User: How can a binder grip a surface where exposed hydrophobic side chains sit among amides and charges? My target is a phosphoinositide phospholipase C from Amniota, possibly a single domain of it, and my binder is a nanobody.

Target: MRSYVSFLFMQLISGYQLPPSNLSRTNKADPLVQIEIHGVPEDQVKQQTCVIKSNALCPRWNETFTFNVQVPELALVRFAVEDQISLAANEFLGQYTLPLLCMNKGYRHVPLFSKLGDRLDPASLFVYIWYY

Starting nanobody: QVQLQESGGGLVQAGGSLRLSCAASGRTSNLIVMGWFRQAPGKEREFVAAIRWSDGSTYDADSVKGRFAISRDNAKNTVYLQMNSLKPEDTAVYYCAATDGRVTTLQEEYAAYWGQGTQVTVSS

Predicted structure:
């Protein structure tokens, strides 16, 4: 039997108190979220939200993403929050990575972490997750 | 589904000028940011300049600021790179690149479309 393809549905609803960037020291960052699937080569994909101008306190994207995942047992989902600095550069604000099959379905708060793994409380994302 | 075609490269003496063109064809309505990268022999590809398709705002790398200017012609779906006061260190293959969808930052790893490159050689 061929491998089972899983369907991942995600709504990126909003952020909360996103971390400051070195170049945007107040709640004036221009945040966006990268959603990345890591796994077998056929599953590797990146999608992103639009950029919200000058609002790191409570940015609201309300954007929907879908992914077809051929080997969900090997898939990781990464949320990477970035600040758009210029047409040429984004700056990292925070991230969270977990196995697809460990994701809890429904409305969820996603904690954000530094590149060194430190929790960036109270920074978080609010999302809706479903998969089958 | 978008093709990028560079032109205008060549050989020029230091202090001289060249104008590169990048024509976009195909499904160009989704293009967001267009711009230029360059790669000198033995070096990593580097950002040169970008322009936002919708409003014409621009951003130039520090190494070329004041000498290069990016512009667009909406009617021709073309961007230009005017290169003035050329130096031998500007010698490189210049690549046109573009983003689509929601990608508003022209980074090498996120560009959706690339041209084949055009050689610029600046002799001393």
């Amino acid at each position: 039997m061929r491998s089972y393809v899983s369907f991942l549905f995600m709504q990126l609803i909003s952020g909360y108190q996103l971390p400051p960037s070195n170049l945007s020291r107040t709640n004036k960052a221009d945040p966006l979220v990268q959603i990345e699937i890591h796994g077998v080569p056929e599953d590797q994909v990146k999608q992103q939200t639009c950029v919200i101008k000058s609002n790191a306190l409570c940015p609201r994207w309300n954007e929907t993403f879908t992914f077809n995942v051929q080997v969900p047992e090997l898939a990781l989902v990464r949320f990477a929050v970035e600040d758009q600095i210029s047409l040429a550069a984004n700056e990292f604000l925070g991230q969270y990575t977990l196995p697809l099959l460990c994701m809890n379905k429904g409305y969820r708060h996603v904690p954000l972490f530094s590149k060194l793994g430190d929790r960036l409380d109270p920074a978080s994302l609010f999302v809706y997750i479903w998969y089958y | 589904q978008v093709q990028l075609q560079e032109s205008g490269g060549g050989l020029v003496q230091a202090g001289g000028s060249l104008r590169l063109s990048c024509a976009a064809s195909g499904r160009t309505s989704n293009l967001i940011v267009m711009g230029w990268f360059r790669q000198a022999p033995g070096k990593e590809r580097e950002f040169v300049a970008a322009i936002r398709w919708s409003d014409g705002s621009t951003y130039d790398a520090d190494s070329v600021k004041g000498r290069f200017a990016i512009s667009r012609d909406n009617a021709k779906n073309t961007v230009y790179l005017q290169m003035n006061s050329l130096k031998p260190e500007d010698t490189a293959v210049y690549y046109c690149a573009a983003t689509d969808g929601r990608v508003t930052t022209l980074q090498e790893e996120y560009a959706a479309y690339w041209g084949q490159g055009t050689q610029v050689t600046v002799s001393s």

Expert: It has to cover the greasy groups while giving partners to the polar ones it buries. Here the nanobody's CDR2, CDR3 and framework F47 gather around target L87 and A88, and CDR3 also reaches target Q48, E63, Q84 and N90. Numbering is sequential along each chain, not an antibody scheme. All structures and effects discussed here are a structural model's predictions, plausible but unverified.

User: Binder R102, in CDR3, forms a salt bridge with target E63 and a backbone hydrogen bond to Q48, and rests against T49 and C50. Imagine a variant differing only by R102K. How would its affinity compare?

Expert: Its predicted affinity is higher, so it becomes the baseline, the design to build on. K102 keeps the salt bridge and lies against target Q48, T49 and C50 without the hydrogen bond, while binder Q107 gains contact with target A89. Lysine may deliver the same charge with an easier fit.

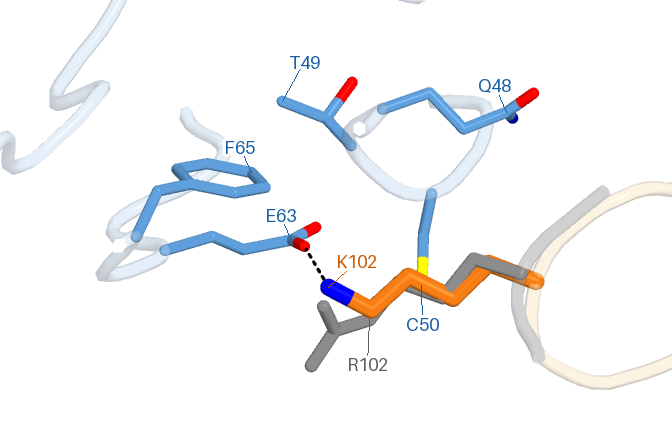
R102K near target Q48, T49, C50 and E63, with the old side chain gray, the new one orange and target residues blue. Each close-up shows one of several predicted models, with close polar atoms joined by dashes; the discussion ignores those that don't recur across predictions.

User: In CDR2, A50 and R52 both touch target L87, and R52 sits near the like-charged target K53. Is A50H+R52M likely to make the binder stickier?

Expert: No, it is predicted to be far less sticky, with no reliable placement on the target. Histidine may crowd target L87, though the two substitutions cannot be judged separately.

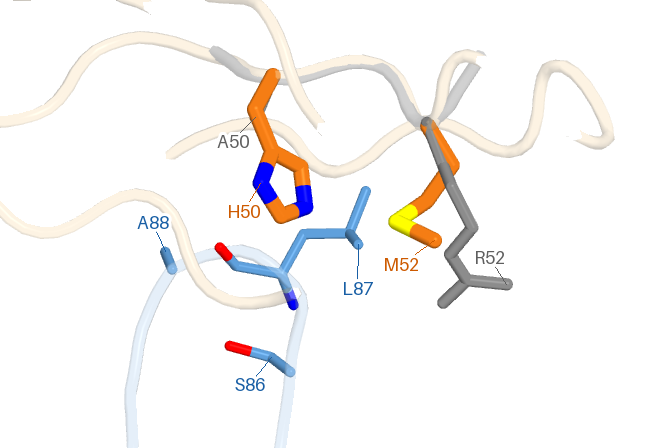
A50H+R52M overlaid on the baseline pose, beside target S86, L87 and A88.

User: Explain what R52S+Q107M does to binding. It replaces that same arginine and the CDR3 glutamine touching target A89.

Expert: It enhances predicted binding, and both substitutions enter the baseline. S52 still meets target L87, and M107 lies against target A89 and N90. Relief of the repulsion with target K53 could help, as could methionine's wider contact, but neither is isolated.

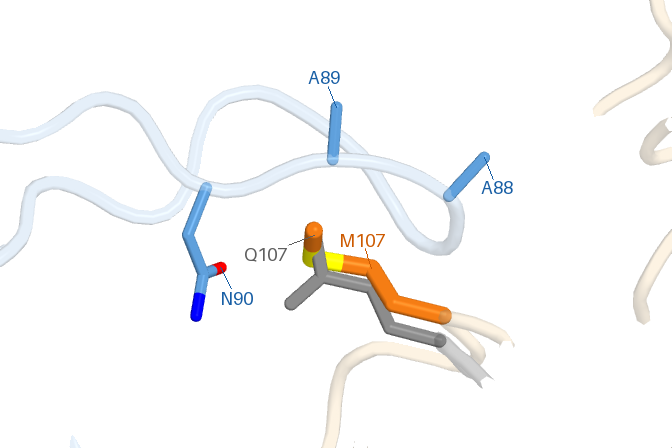
Q107M beside target A88, A89 and N90.

User: Binder S52 now borders target L87. Describe how the S52W variant binds compared with the baseline.

Expert: It is expected to bind more weakly, so serine stays. Tryptophan also touches target L87 but finds no new partner, suggesting that its bulk is awkward here.

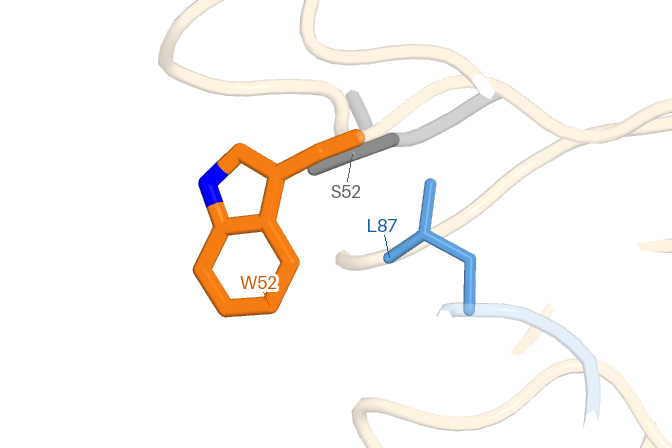
S52W beside target L87.

User: L106, in CDR3, shares a backbone-to-backbone hydrogen bond with target L87. How would affinity compare with only L106D changed?

Expert: Predicted affinity is far lower, and the bound arrangement becomes uncertain. Aspartate has the same backbone groups, so leucine's hydrophobic side chain may be what positions the loop for that bond.

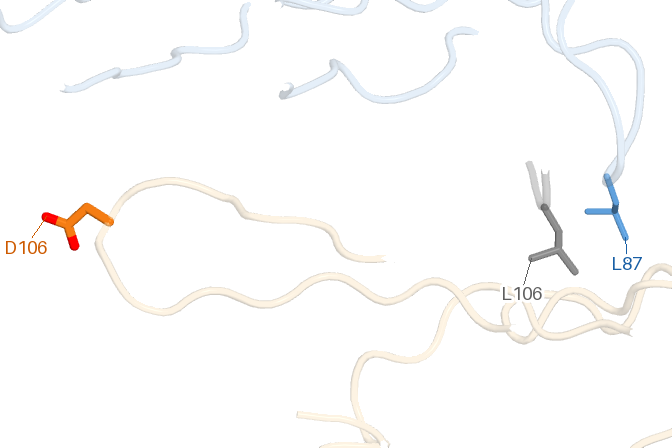
L106D overlaid on the baseline pose, beside target L87.

User: Binder A50 sits against target L87. Is A50Y likely to make the nanobody stickier?

Expert: No, it is expected to be far less sticky, and no dependable complex emerges. Alanine probably leaves room for target L87 that an aromatic ring would fill.

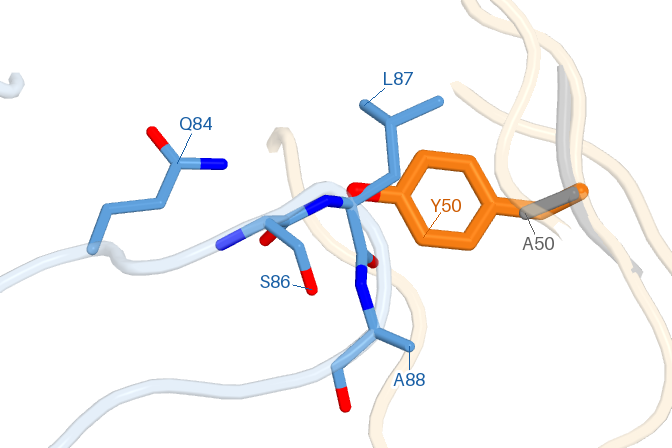
A50Y overlaid on the baseline pose, near target Q84, S86, L87 and A88.

User: I51, in CDR2, grazes target L87, while T104, in CDR3, hydrogen-bonds to target Q84 through both backbone and side chain. Explain what I51D+T104D does.

Expert: It greatly impairs modelled binding. D51 has no stable target contact, and D104 keeps only the backbone bond. Losing threonine's hydroxyl may matter, as may putting a charge where isoleucine could support the nanobody's fold. Either or both could be responsible.

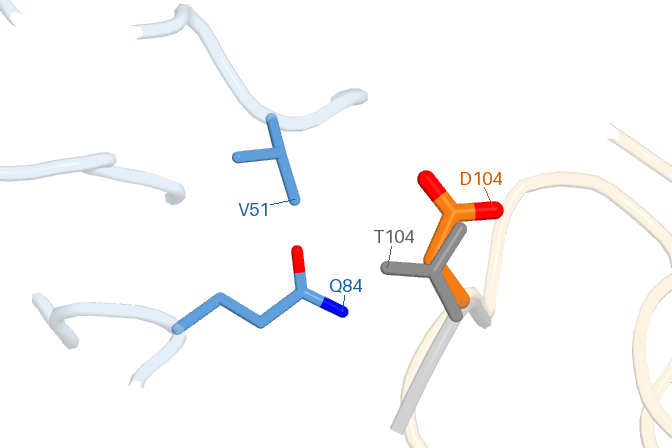
T104D beside target V51 and Q84.

User: Y59, in CDR2, covers target S86, L87 and A88. Describe how the Y59S variant binds.

Expert: It is predicted to bind about as the baseline does, and tyrosine is retained. Serine touches only target L87, so the ring's broader coverage seems to add little.

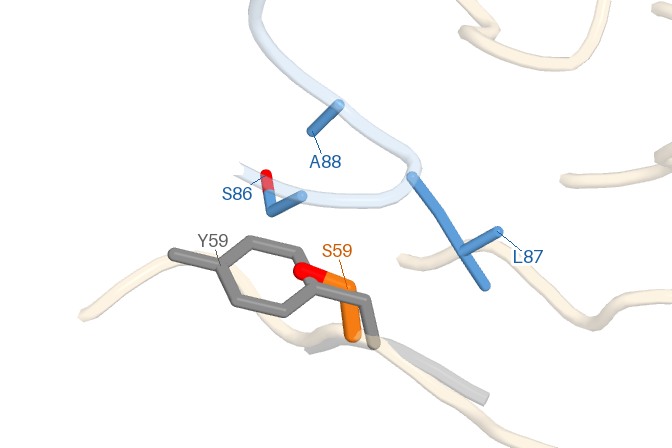
Y59S beside target S86, L87 and A88.

User: CDR2 residues I51 and S57 only brush target L87, and CDR3's Y110 currently hydrogen-bonds to target E82. Imagine I51Y+S57Q+Y110W. How would its affinity compare?

Expert: Its computed affinity is far lower. Y51 and Q57 remain marginal to the interface, while W110 trades the hydrogen bond for contact with target Q34, K46, Q47 and Q48. Salt bridges also appear from binder D55 to target K53 and from binder E109 to target K46. These added contacts do not explain the drop, and no single substitution can be blamed.

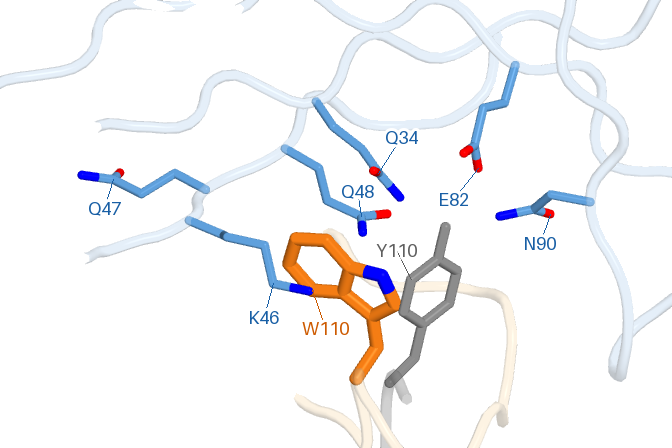
Y110W among target Q34, K46, Q47, Q48 and E82.

User: Binder A50 meets target L87, and V103, in CDR3, leans on target Q48. Is A50F+V103N likely to be stickier?

Expert: No, the prediction is far less sticky, with no trustworthy binding geometry. Crowding at position 50 would agree with A50Y, but the effect of a polar residue at 103 remains unresolved.

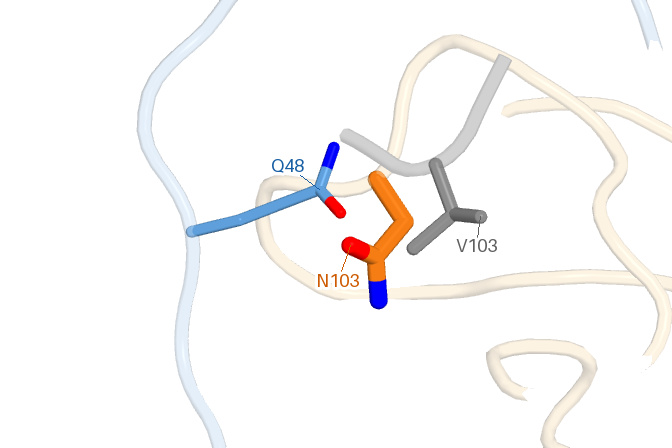
V103N beside target Q48.

User: Explain what L106V does to binding, given the leucine's backbone bond to target L87.

Expert: It impairs predicted binding. The backbone bond survives, and binder V33 and T105 gain contact with target L87, so the contacts offer no clear cause. Perhaps the shorter, beta-branched valine supports the loop less well. The baseline keeps leucine.

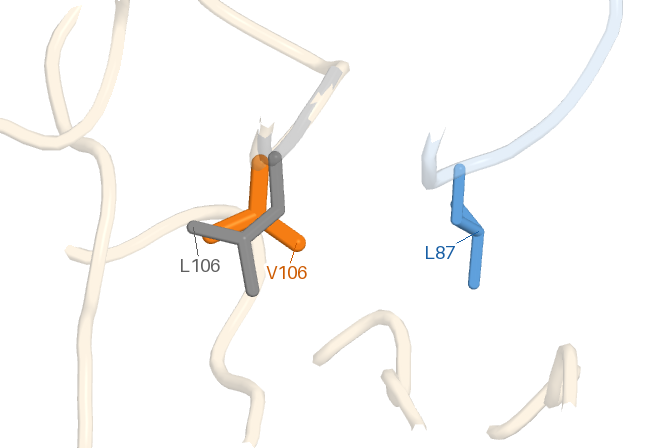
L106V beside target L87.

User: Binder I51 skims target L87, D100 in CDR3 has no consistent target partner, and Y110 bonds to target E82. Describe how I51L+D100R+Y110N binds.

Expert: It is predicted to bind more tightly and becomes the baseline. L51 still only skims target L87, neither R100 nor N110 holds a lasting target contact, and binder M107 loses touch with target A89 and N90. Direct contacts do not account for the gain. Altered loop shape or a more positive overall charge might, but the credit belongs to the set.

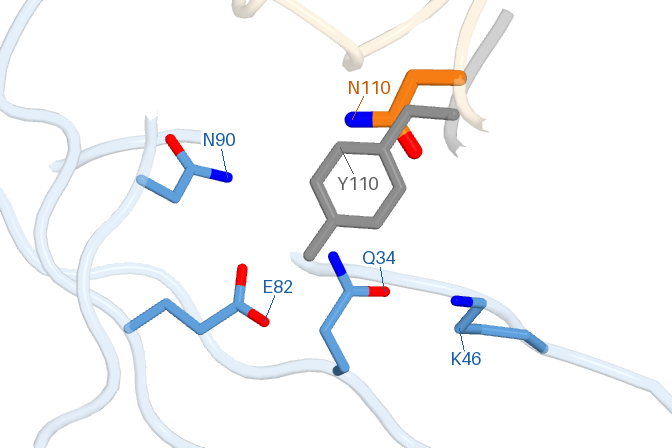
Y110N near target Q34, K46, E82 and N90.

User: Binder V103 touches target Q48. Its CDR3 neighbor T105 hydrogen-bonds to target Q84 and N90 and nestles against A88, A89 and N90. How would affinity compare for V103I+T105I?

Expert: Expected affinity is far lower. I103 still meets target Q48, and I105 touches target Q84, A88, A89 and N90, but its hydrogen bonds are gone. A salt bridge also forms between binder D55 and target K53. Covering the target's amides without offering a hydroxyl is a plausible cost, although V103I may contribute.

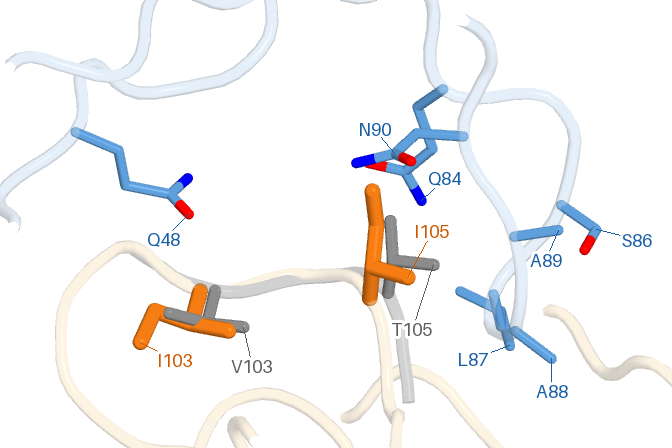
V103I+T105I near target Q48, Q84, A88, A89 and N90.

User: Is L106W, at the residue whose backbone pairs with target L87, likely to make the binder stickier?

Expert: No, it is modelled as far less sticky, without a well-defined position on the target. Hydrophobicity alone seems insufficient, and the large ring may distort the loop.

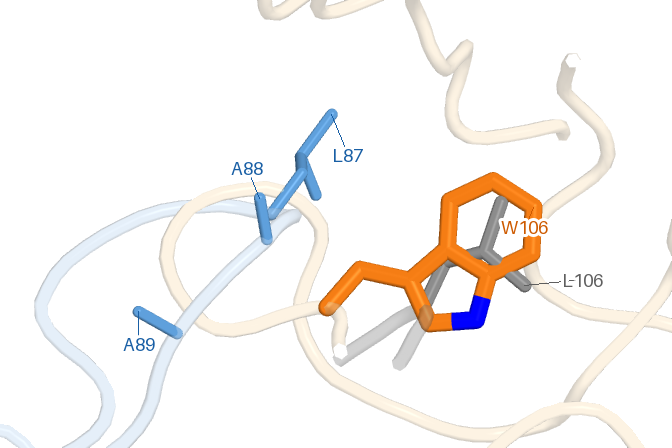
L106W overlaid on the baseline pose, beside target L87, A88 and A89.

User: Explain what L106Y does at that same backbone contact with target L87.

Expert: It greatly impairs predicted binding, and the complex cannot be placed with confidence. With aspartate, valine and tryptophan also losing, this position appears to need leucine's particular size and shape.

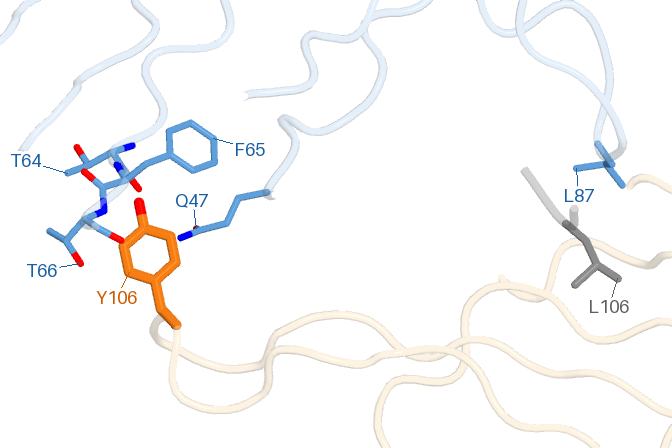
L106Y overlaid on the baseline pose, with target Q47, T64, F65, T66 and L87.

User: Which design comes out best overall?

Expert: The one carrying I51L+R52S+D100R+R102K+Q107M+Y110N. It is predicted to bind far better than the starting nanobody, with a confidently modelled interface.

Final sequence: QVQLQESGGGLVQAGGSLRLSCAASGRTSNLIVMGWFRQAPGKEREFVAALSWSDGSTYDADSVKGRFAISRDNAKNTVYLQMNSLKPEDTAVYYCAATRGKVTTLMEENAAYWGQGTQVTVSS

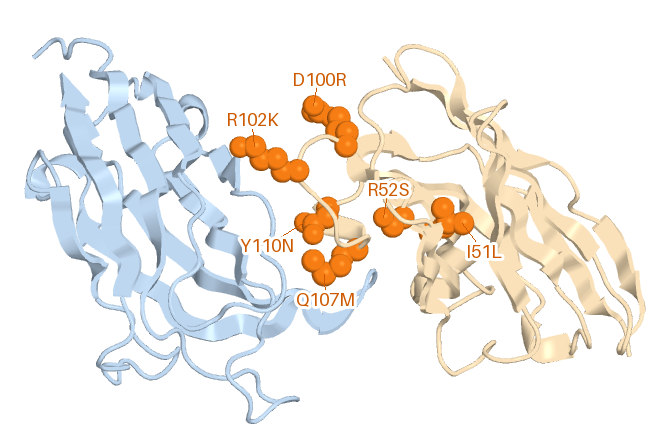
The whole final complex, with the target pale blue, the binder pale orange and side chains that differ from the start as orange spheres.

User: What does this target want from a binder?

Expert: The predictions favor a CDR3 that satisfies the target's polar groups. Lysine at binder 102 pairs with target E63 and, in the final design, makes a backbone hydrogen bond to target Q48, which binder V103 also touches. Threonines at 104 and 105 offer hydroxyls to target Q84, with T105 also bonding to target N90. Variants replacing either fare much worse, though each carries another substitution. Leucine is preferred at 106, where the backbone pairs with target L87.

Around target L87 and A88, the predictions favor leaving room: alanine at binder 50 and serine at 52, alongside F47 and a more tolerant position 59. L51, R100 and N110 are favored as a group, for unclear reasons.

They argue against rings at binder 50 or 52, against aspartate, valine or aromatics at 106, and more tentatively against positive charge beside target K53. Extra contacts alone are no reason to expect tighter binding.